# A nanobody against Altered inheritance of mitochondria protein 1

The starting design is a 126-residue nanobody (VHH) that sits across a strand edge and the neighbouring helical surface of its target, Altered inheritance of mitochondria protein 1 from Hypocreales. All structures and binding outcomes here are computed, not measured.

Target sequence: MLSAIYRPRTLLLTRRAPIPPPRRPYTAPPRPQPSPPETPSMSPAEESIAERLRRVLHPTELLVRDVSGGCGSMYAIDIASPAFRGASILKQQRMVNAALGDVMRGWHGLQLNTRVSE

Starting design: QVQLVESGGGLVQAGDSLRLSCAASGRTFSIYSMAWFRQAPGKEREFVAAINWGAGLTYYADSVRGRFTISKDNAKNTVNLRMNSLKSEDTAIYYCAAGTSNPHFVGFGDEFYDYWGQGTQVTVSS

Numbering is sequential along each chain and follows no antibody scheme. The binder's CDR3 loop runs beside the target strand, where its His104, Val106 and Phe108 form backbone hydrogen bonds with target Leu112, Leu110 and His108, respectively. From CDR2, binder Ala55, Leu57 and Tyr59 rest on the helical surface, while framework Asp62 forms a salt bridge with target Arg105. Each trial applies swaps to the best binder so far, called the baseline.

Trial 1. Per the predictions, His104Asn with Phe112Gln appears neutral, so the baseline stands. Asn104 preserves the histidine's hydrogen bonds to target Leu112 and Asn113, suggesting that a ring is unnecessary there. As the pose shifts, Gln112 leaves target Met74 and His108 for Pro29 and Arg31. Binder Glu111 gains a hydrogen bond to target His108, while binder Phe108 loses contact with target Met104.

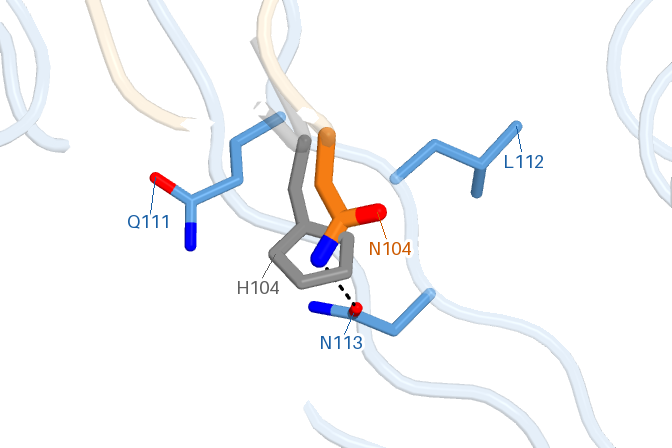
His104Asn beside target Gln111, Leu112 and Asn113, with the old side chain gray, the new one orange and target residues blue. The close-ups each come from a single predicted structure, whose polar contacts are dashed; the text follows the consensus of the predictions, so the two can differ.

Trial 2. With Glu111Trp and Phe112Trp, predicted binding suffers greatly. In the baseline, Glu111 grazes target His108, and Phe112 lies against target Met74 and His108. The variant has no reliable pose, perhaps because adjacent indole rings are too bulky for this stretch of CDR3.

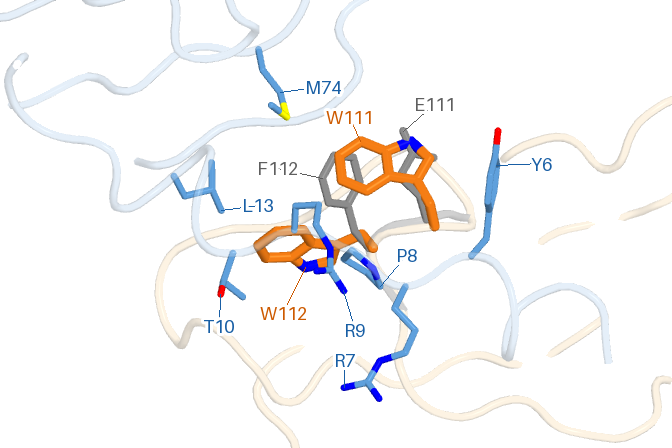
Glu111Trp and Phe112Trp overlaid on the baseline pose, with target Tyr6, Arg7 and Met74.

Trial 3. The likely effect of Tyr59Val with Gly107Leu is much weaker modelled binding. Tyr59 normally spans target Asn97, Met104 and Leu110, while Gly107 skims target His108 and Gly109. No dependable pose emerges. Valine may lack the ring's reach, or leucine may crowd the paired backbones.

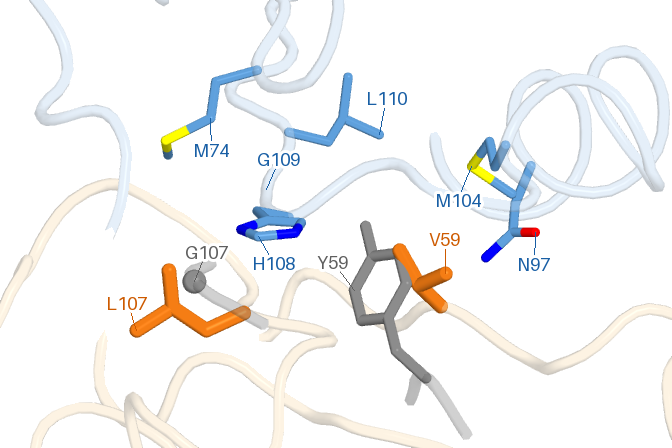
Tyr59Val and Gly107Leu with target Asn97, Met104, His108, Gly109 and Leu110.

Trial 4. In the models, Ser101Gly with Glu111Gly appears to compromise binding. Ser101 has no steady partner, and Glu111 only brushes target His108. In the shifted pose, the glycines graze the target's proline-rich N-terminal region, where binder Asn102 and Phe105 also meet target Pro32, and binder Phe112 meets target Pro29. These added contacts do not explain the decline.

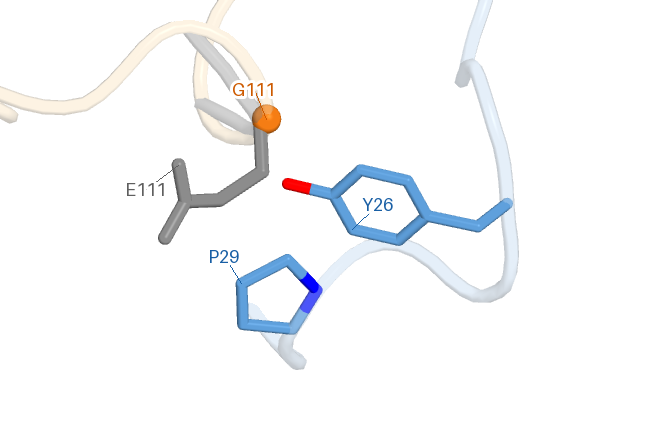
Glu111Gly with target Tyr26 and Pro29.

Trial 5. As for Tyr59Ser with Asp110Asn, predicted binding suffers severely. The variant cannot be placed with confidence. Binder Asp110 has no regular target contact, so suspicion falls on the loss of the tyrosine ring from target Asn97, Met104 and Leu110, although the swaps are not separated.

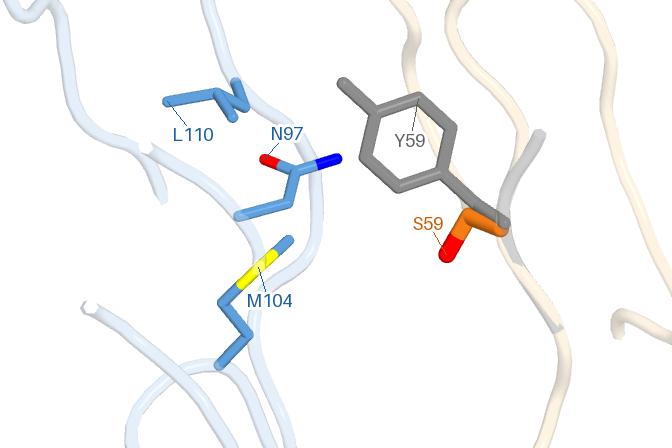
Tyr59Ser overlaid on the baseline pose, with target Asn97, Met104 and Leu110.

Trial 6. The expected effect of Ala55Val with His104Asn is stronger binding, and both swaps enter the baseline. Where alanine touches only target Leu90, valine in the adjusted pose also reaches Ile89. Asn104 keeps the hydrogen bonds to target Leu112 and Asn113, with less packing on the latter. Fuller coverage of the hydrophobic helical patch plausibly explains the gain, but neither swap is tested alone.

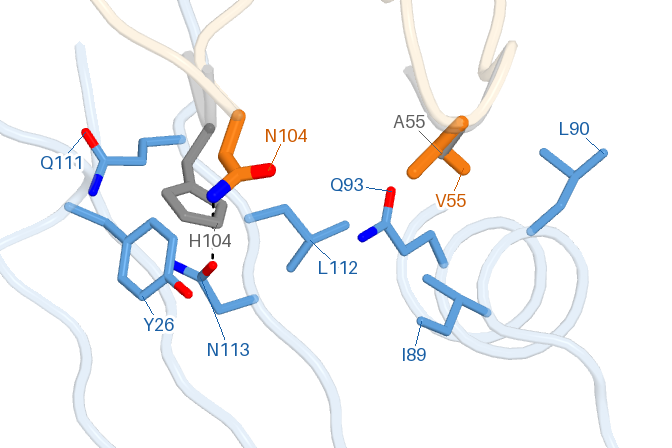
Ala55Val and His104Asn with target Ile89, Leu90, Leu112 and Asn113.

Trial 7. Per the predictions, Leu57Asp with Asn104His appears to compromise binding badly. Leu57 lies along target Leu90, Gln93 and Arg94, whereas aspartate retains only Gln93 as the pose moves. His104 keeps the same hydrogen bonds as asparagine. The likelier cost is a carboxylate partly shielded from water on a surface suited to nonpolar packing.

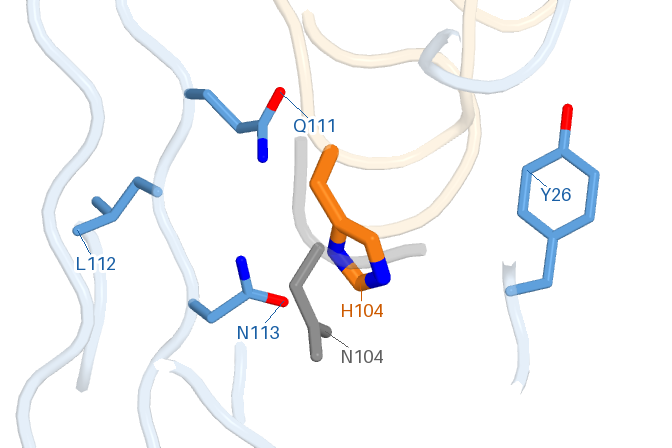
Asn104His with target Tyr26, Gln111, Leu112 and Asn113.

Trial 8. With Val55Asp and Leu57Ile, computed binding suffers heavily. The original pair covers target Ile89, Leu90, Gln93 and Arg94, and the variant finds no convincing pose. Aspartate is probably a poor partner for the hydrophobic patch, and isoleucine's branching near the backbone may also fit less well.

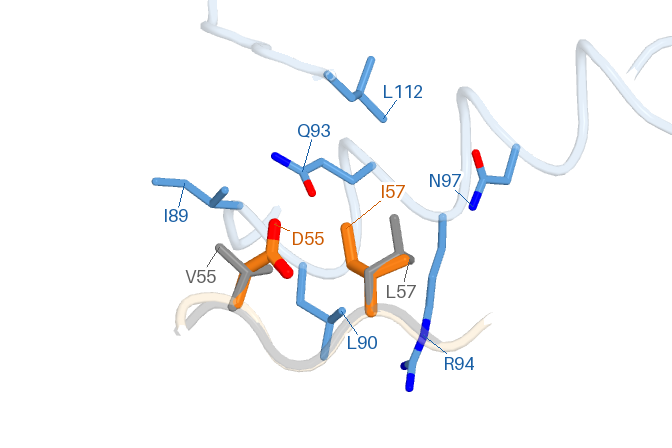
Val55Asp and Leu57Ile overlaid on the baseline pose, with target Ile89, Leu90, Gln93 and Arg94.

Trial 9. The predicted effect of Leu57Tyr with Tyr59Met is far weaker binding. In this baseline, Tyr59 hydrogen-bonds to target Asn97 as well as packing there, a role methionine cannot readily copy. A tyrosine at binder position 57 might also crowd target Leu90, Gln93 and Arg94. Without a trustworthy pose, both remain conjectures.

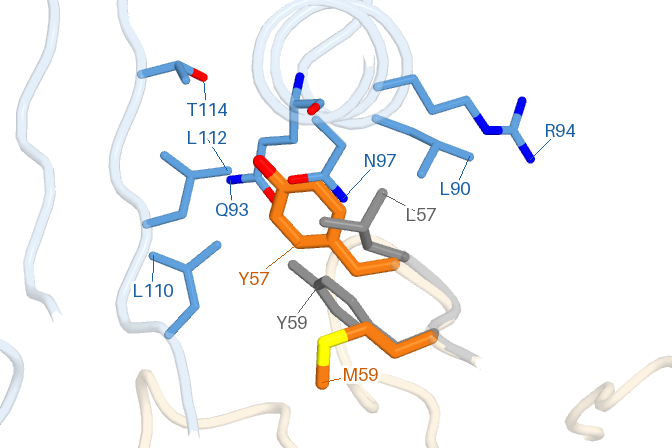
Leu57Tyr and Tyr59Met overlaid on the baseline pose, with target Leu90, Gln93, Arg94 and Asn97.

Trial 10. In the models, Phe105Val with Val106Phe appears to weaken binding sharply. Phe105 ordinarily covers target Met74 and Gly109 through Gln111, while Val106 pairs with the backbone of target Leu110. Exchanging them preserves composition but leaves no clear pose, which suggests that the ring's location matters.

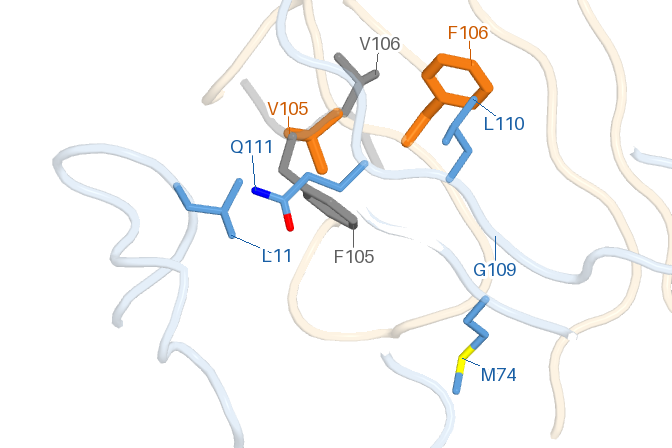
Phe105Val and Val106Phe with target Met74, Gly109, Leu110 and Gln111.

Trial 11. On the matter of Gly54Ser with Phe112Gln, predicted binding improves, and both swaps join the baseline. Neither glycine nor serine at position 54 makes steady target contact. Gln112 only brushes target Met74 and His108, where phenylalanine packs. As the pose shifts, however, binder Glu111 hydrogen-bonds to target His108 and binder Phe108 reaches target Leu110. The Glu111 bond also accompanies Gln112 in trial 1, so glutamine may let its neighbours settle, though Ser54 could share the credit.

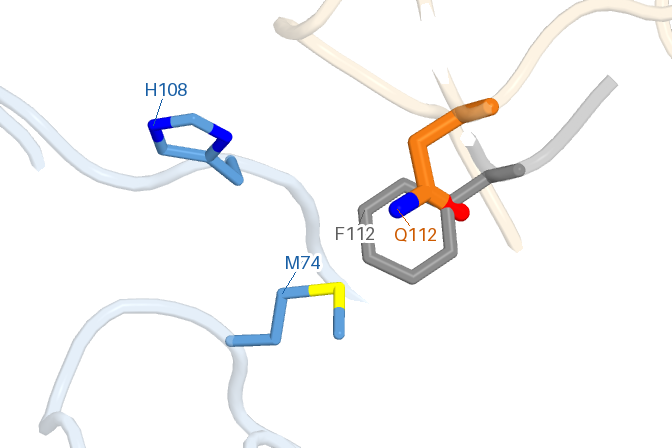
Phe112Gln with target Met74 and His108.

Trial 12. The expected effect of Val55Tyr with Asn102Arg is much weaker binding. In an altered pose, Tyr55 keeps target Ile89 but loses Leu90. Arg102 gives up the asparagine's hydrogen bond to target Gln111 and merely grazes Met74. Both replacements may be too long for their sites.

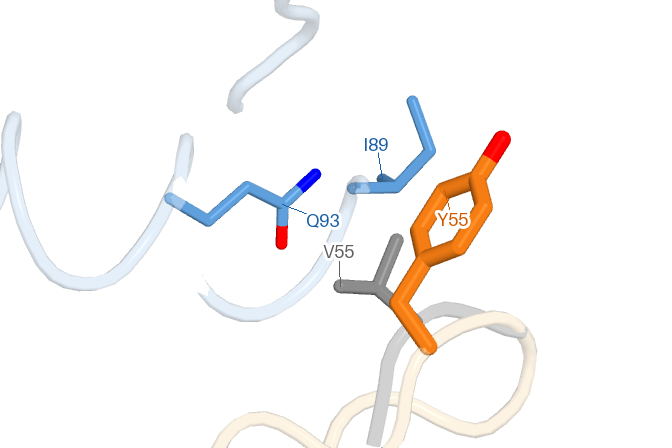
Val55Tyr with target Ile89 and Gln93.

Trial 13. Per the predictions, Tyr59Trp with Val106Leu appears to compromise binding severely. No reliable pose results. Tryptophan is aromatic but larger than tyrosine and lacks its hydroxyl, which may spoil the fit at target Asn97. Leucine favors strand geometry less than valine does and could loosen the pairing with target Leu110.

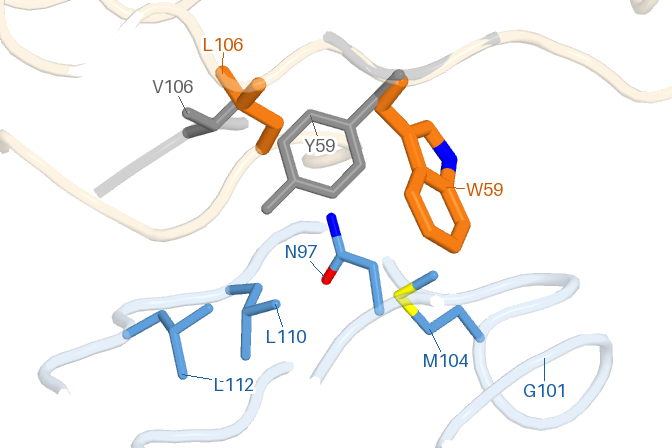
Tyr59Trp and Val106Leu overlaid on the baseline pose, with target Asn97, Met104 and Leu110.

Trial 14. With Val106Ser and Phe108Tyr, modelled binding suffers greatly. Both original residues bond to the target strand's backbone, and the Phe108 side chain lies by target Trp107 through Leu110. The variant's placement is uncertain. Serine may brace the strand poorly, or the tyrosine hydroxyl may lack room.

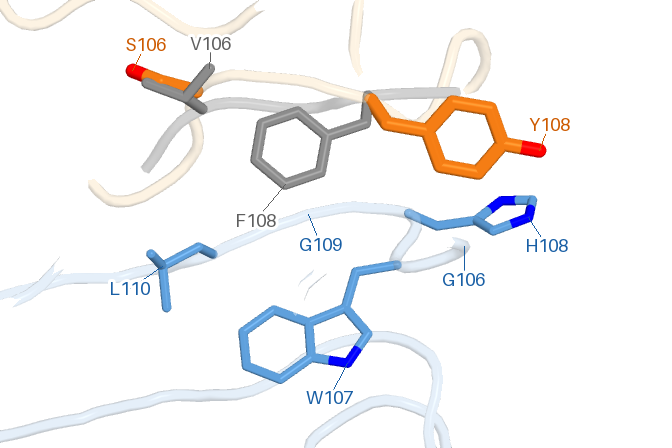
Val106Ser and Phe108Tyr overlaid on the baseline pose, with target Gly106 through Leu110.

Trial 15. The predicted effect of Phe105Thr with Phe108Lys is far weaker binding. The rings that lie along the target strand give way to a small polar side chain and a charged one. Losing so much nonpolar surface probably explains why no credible pose appears.

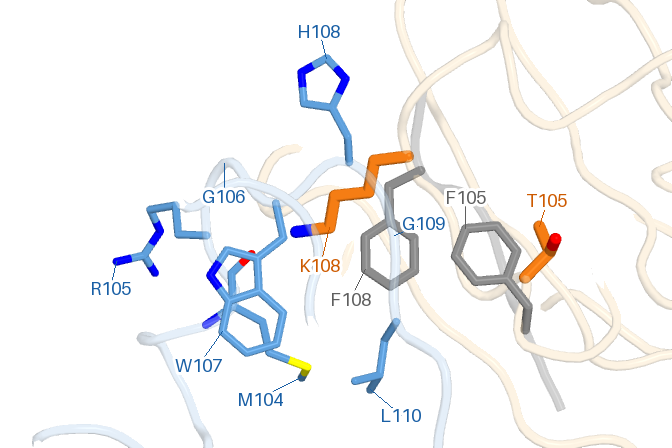
Phe105Thr and Phe108Lys overlaid on the baseline pose, with target Met104 through Leu110.

Trial 16. In the models, Phe105Leu with Val106Met appears to damage binding heavily. Both positions stay hydrophobic, yet the variant has no assured pose. The surface around target Met74 and Leu110 seems to select for shape, perhaps a flat ring followed by a compact, branched side chain.

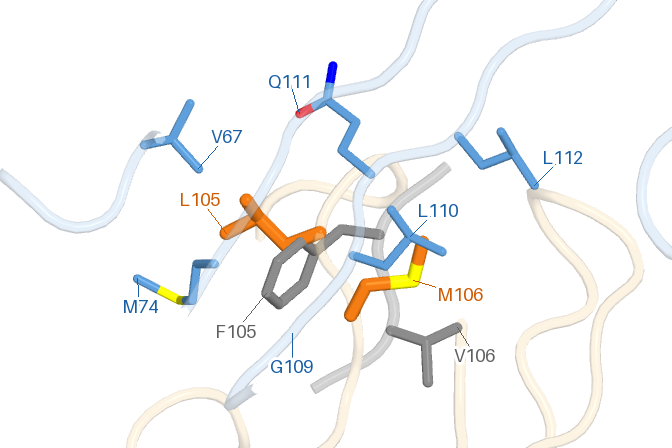
Phe105Leu and Val106Met overlaid on the baseline pose, with target Met74 and Gly109 through Leu112.

Trial 17. As for Asn102Gly with Gln112Phe, predicted binding suffers. The restored phenylalanine rests against target Pro29, Met74 and His108 in a shifted pose. Glycine, however, drops the hydrogen bond to target Gln111, and binder Glu111 loses its bond to target His108. The extra packing apparently fails to repay these polar losses.

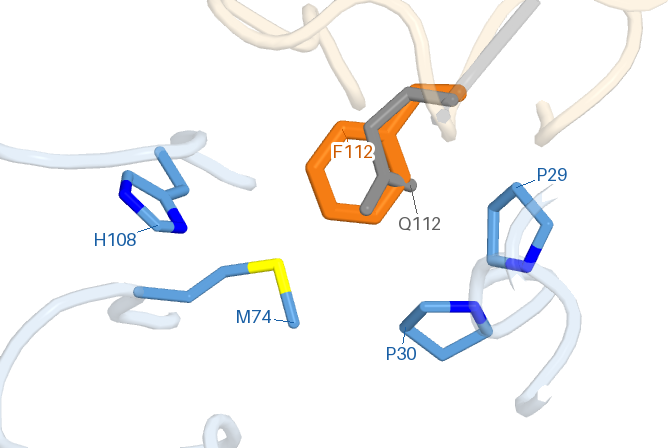
Gln112Phe with target Pro29, Pro30, Met74 and His108.

Trial 18. The expected effect of Leu57Gly with Asn104His is binding of about the same strength, and the baseline stands. Gly57 scarcely reaches target Leu90 and Gln93 and loses Arg94, but the pose adjusts and binder Val55 picks up Gln93. His104 retains the usual hydrogen bonds. This suggests that trial 7 reflects the arrival of aspartate more than the loss of leucine.

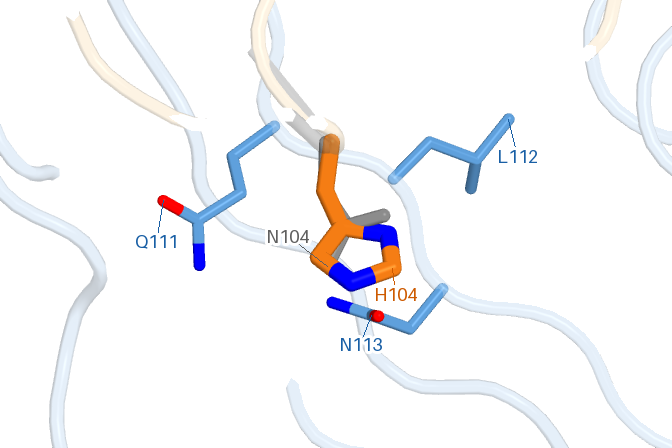
Asn104His with target Gln111, Leu112 and Asn113.

The best design overall comes from trial 11 and carries Gly54Ser, Ala55Val, His104Asn and Phe112Gln. It is predicted to bind far better than the starting design, with a confidently modelled interface.

Final design: QVQLVESGGGLVQAGDSLRLSCAASGRTFSIYSMAWFRQAPGKEREFVAAINWSVGLTYYADSVRGRFTISKDNAKNTVNLRMNSLKSEDTAIYYCAAGTSNPNFVGFGDEQYDYWGQGTQVTVSS

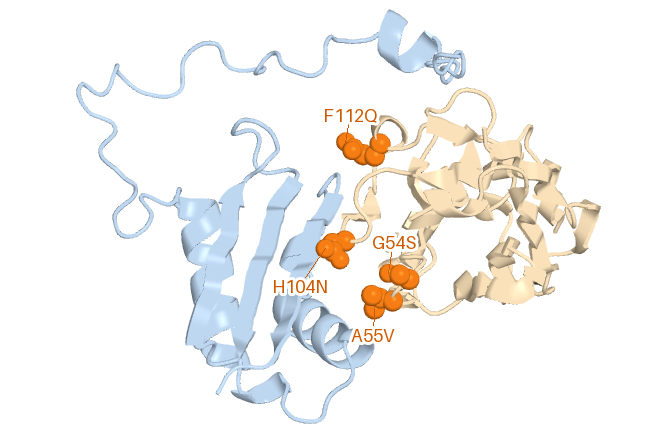
The final complex, with the target pale blue, the binder pale orange and side chains that differ from the start as orange spheres.

The predictions favor a binder whose CDR3 pairs backbone to backbone with target His108, Leu110 and Leu112. Binder Phe105, Val106 and Phe108 form the core, with aromatic rings flanking a compact, strand-favoring residue. Around them, the preferred side chains are polar: Asn102 bonds to target Gln111, asparagine or histidine at 104 to target Asn113, and Glu111, accompanied by Gln112, to target His108. On the helical side, the models favor a modest hydrophobic residue at binder position 55 against target Ile89 and Leu90, and Tyr59 across target Asn97, Met104 and Leu110. The salt bridge from binder Asp62 to target Arg105 persists, though no swap tests it, and binder position 57 accepts leucine or glycine.

Because the swaps come in pairs, warnings about single residues are inferences. Within that limit, the predictions argue against aspartate at binder positions 55 or 57, added bulk at 55, 102, 107, 111 or 112, and any of the tried replacements for Tyr59, Phe105, Val106 or Phe108, even chemically similar ones.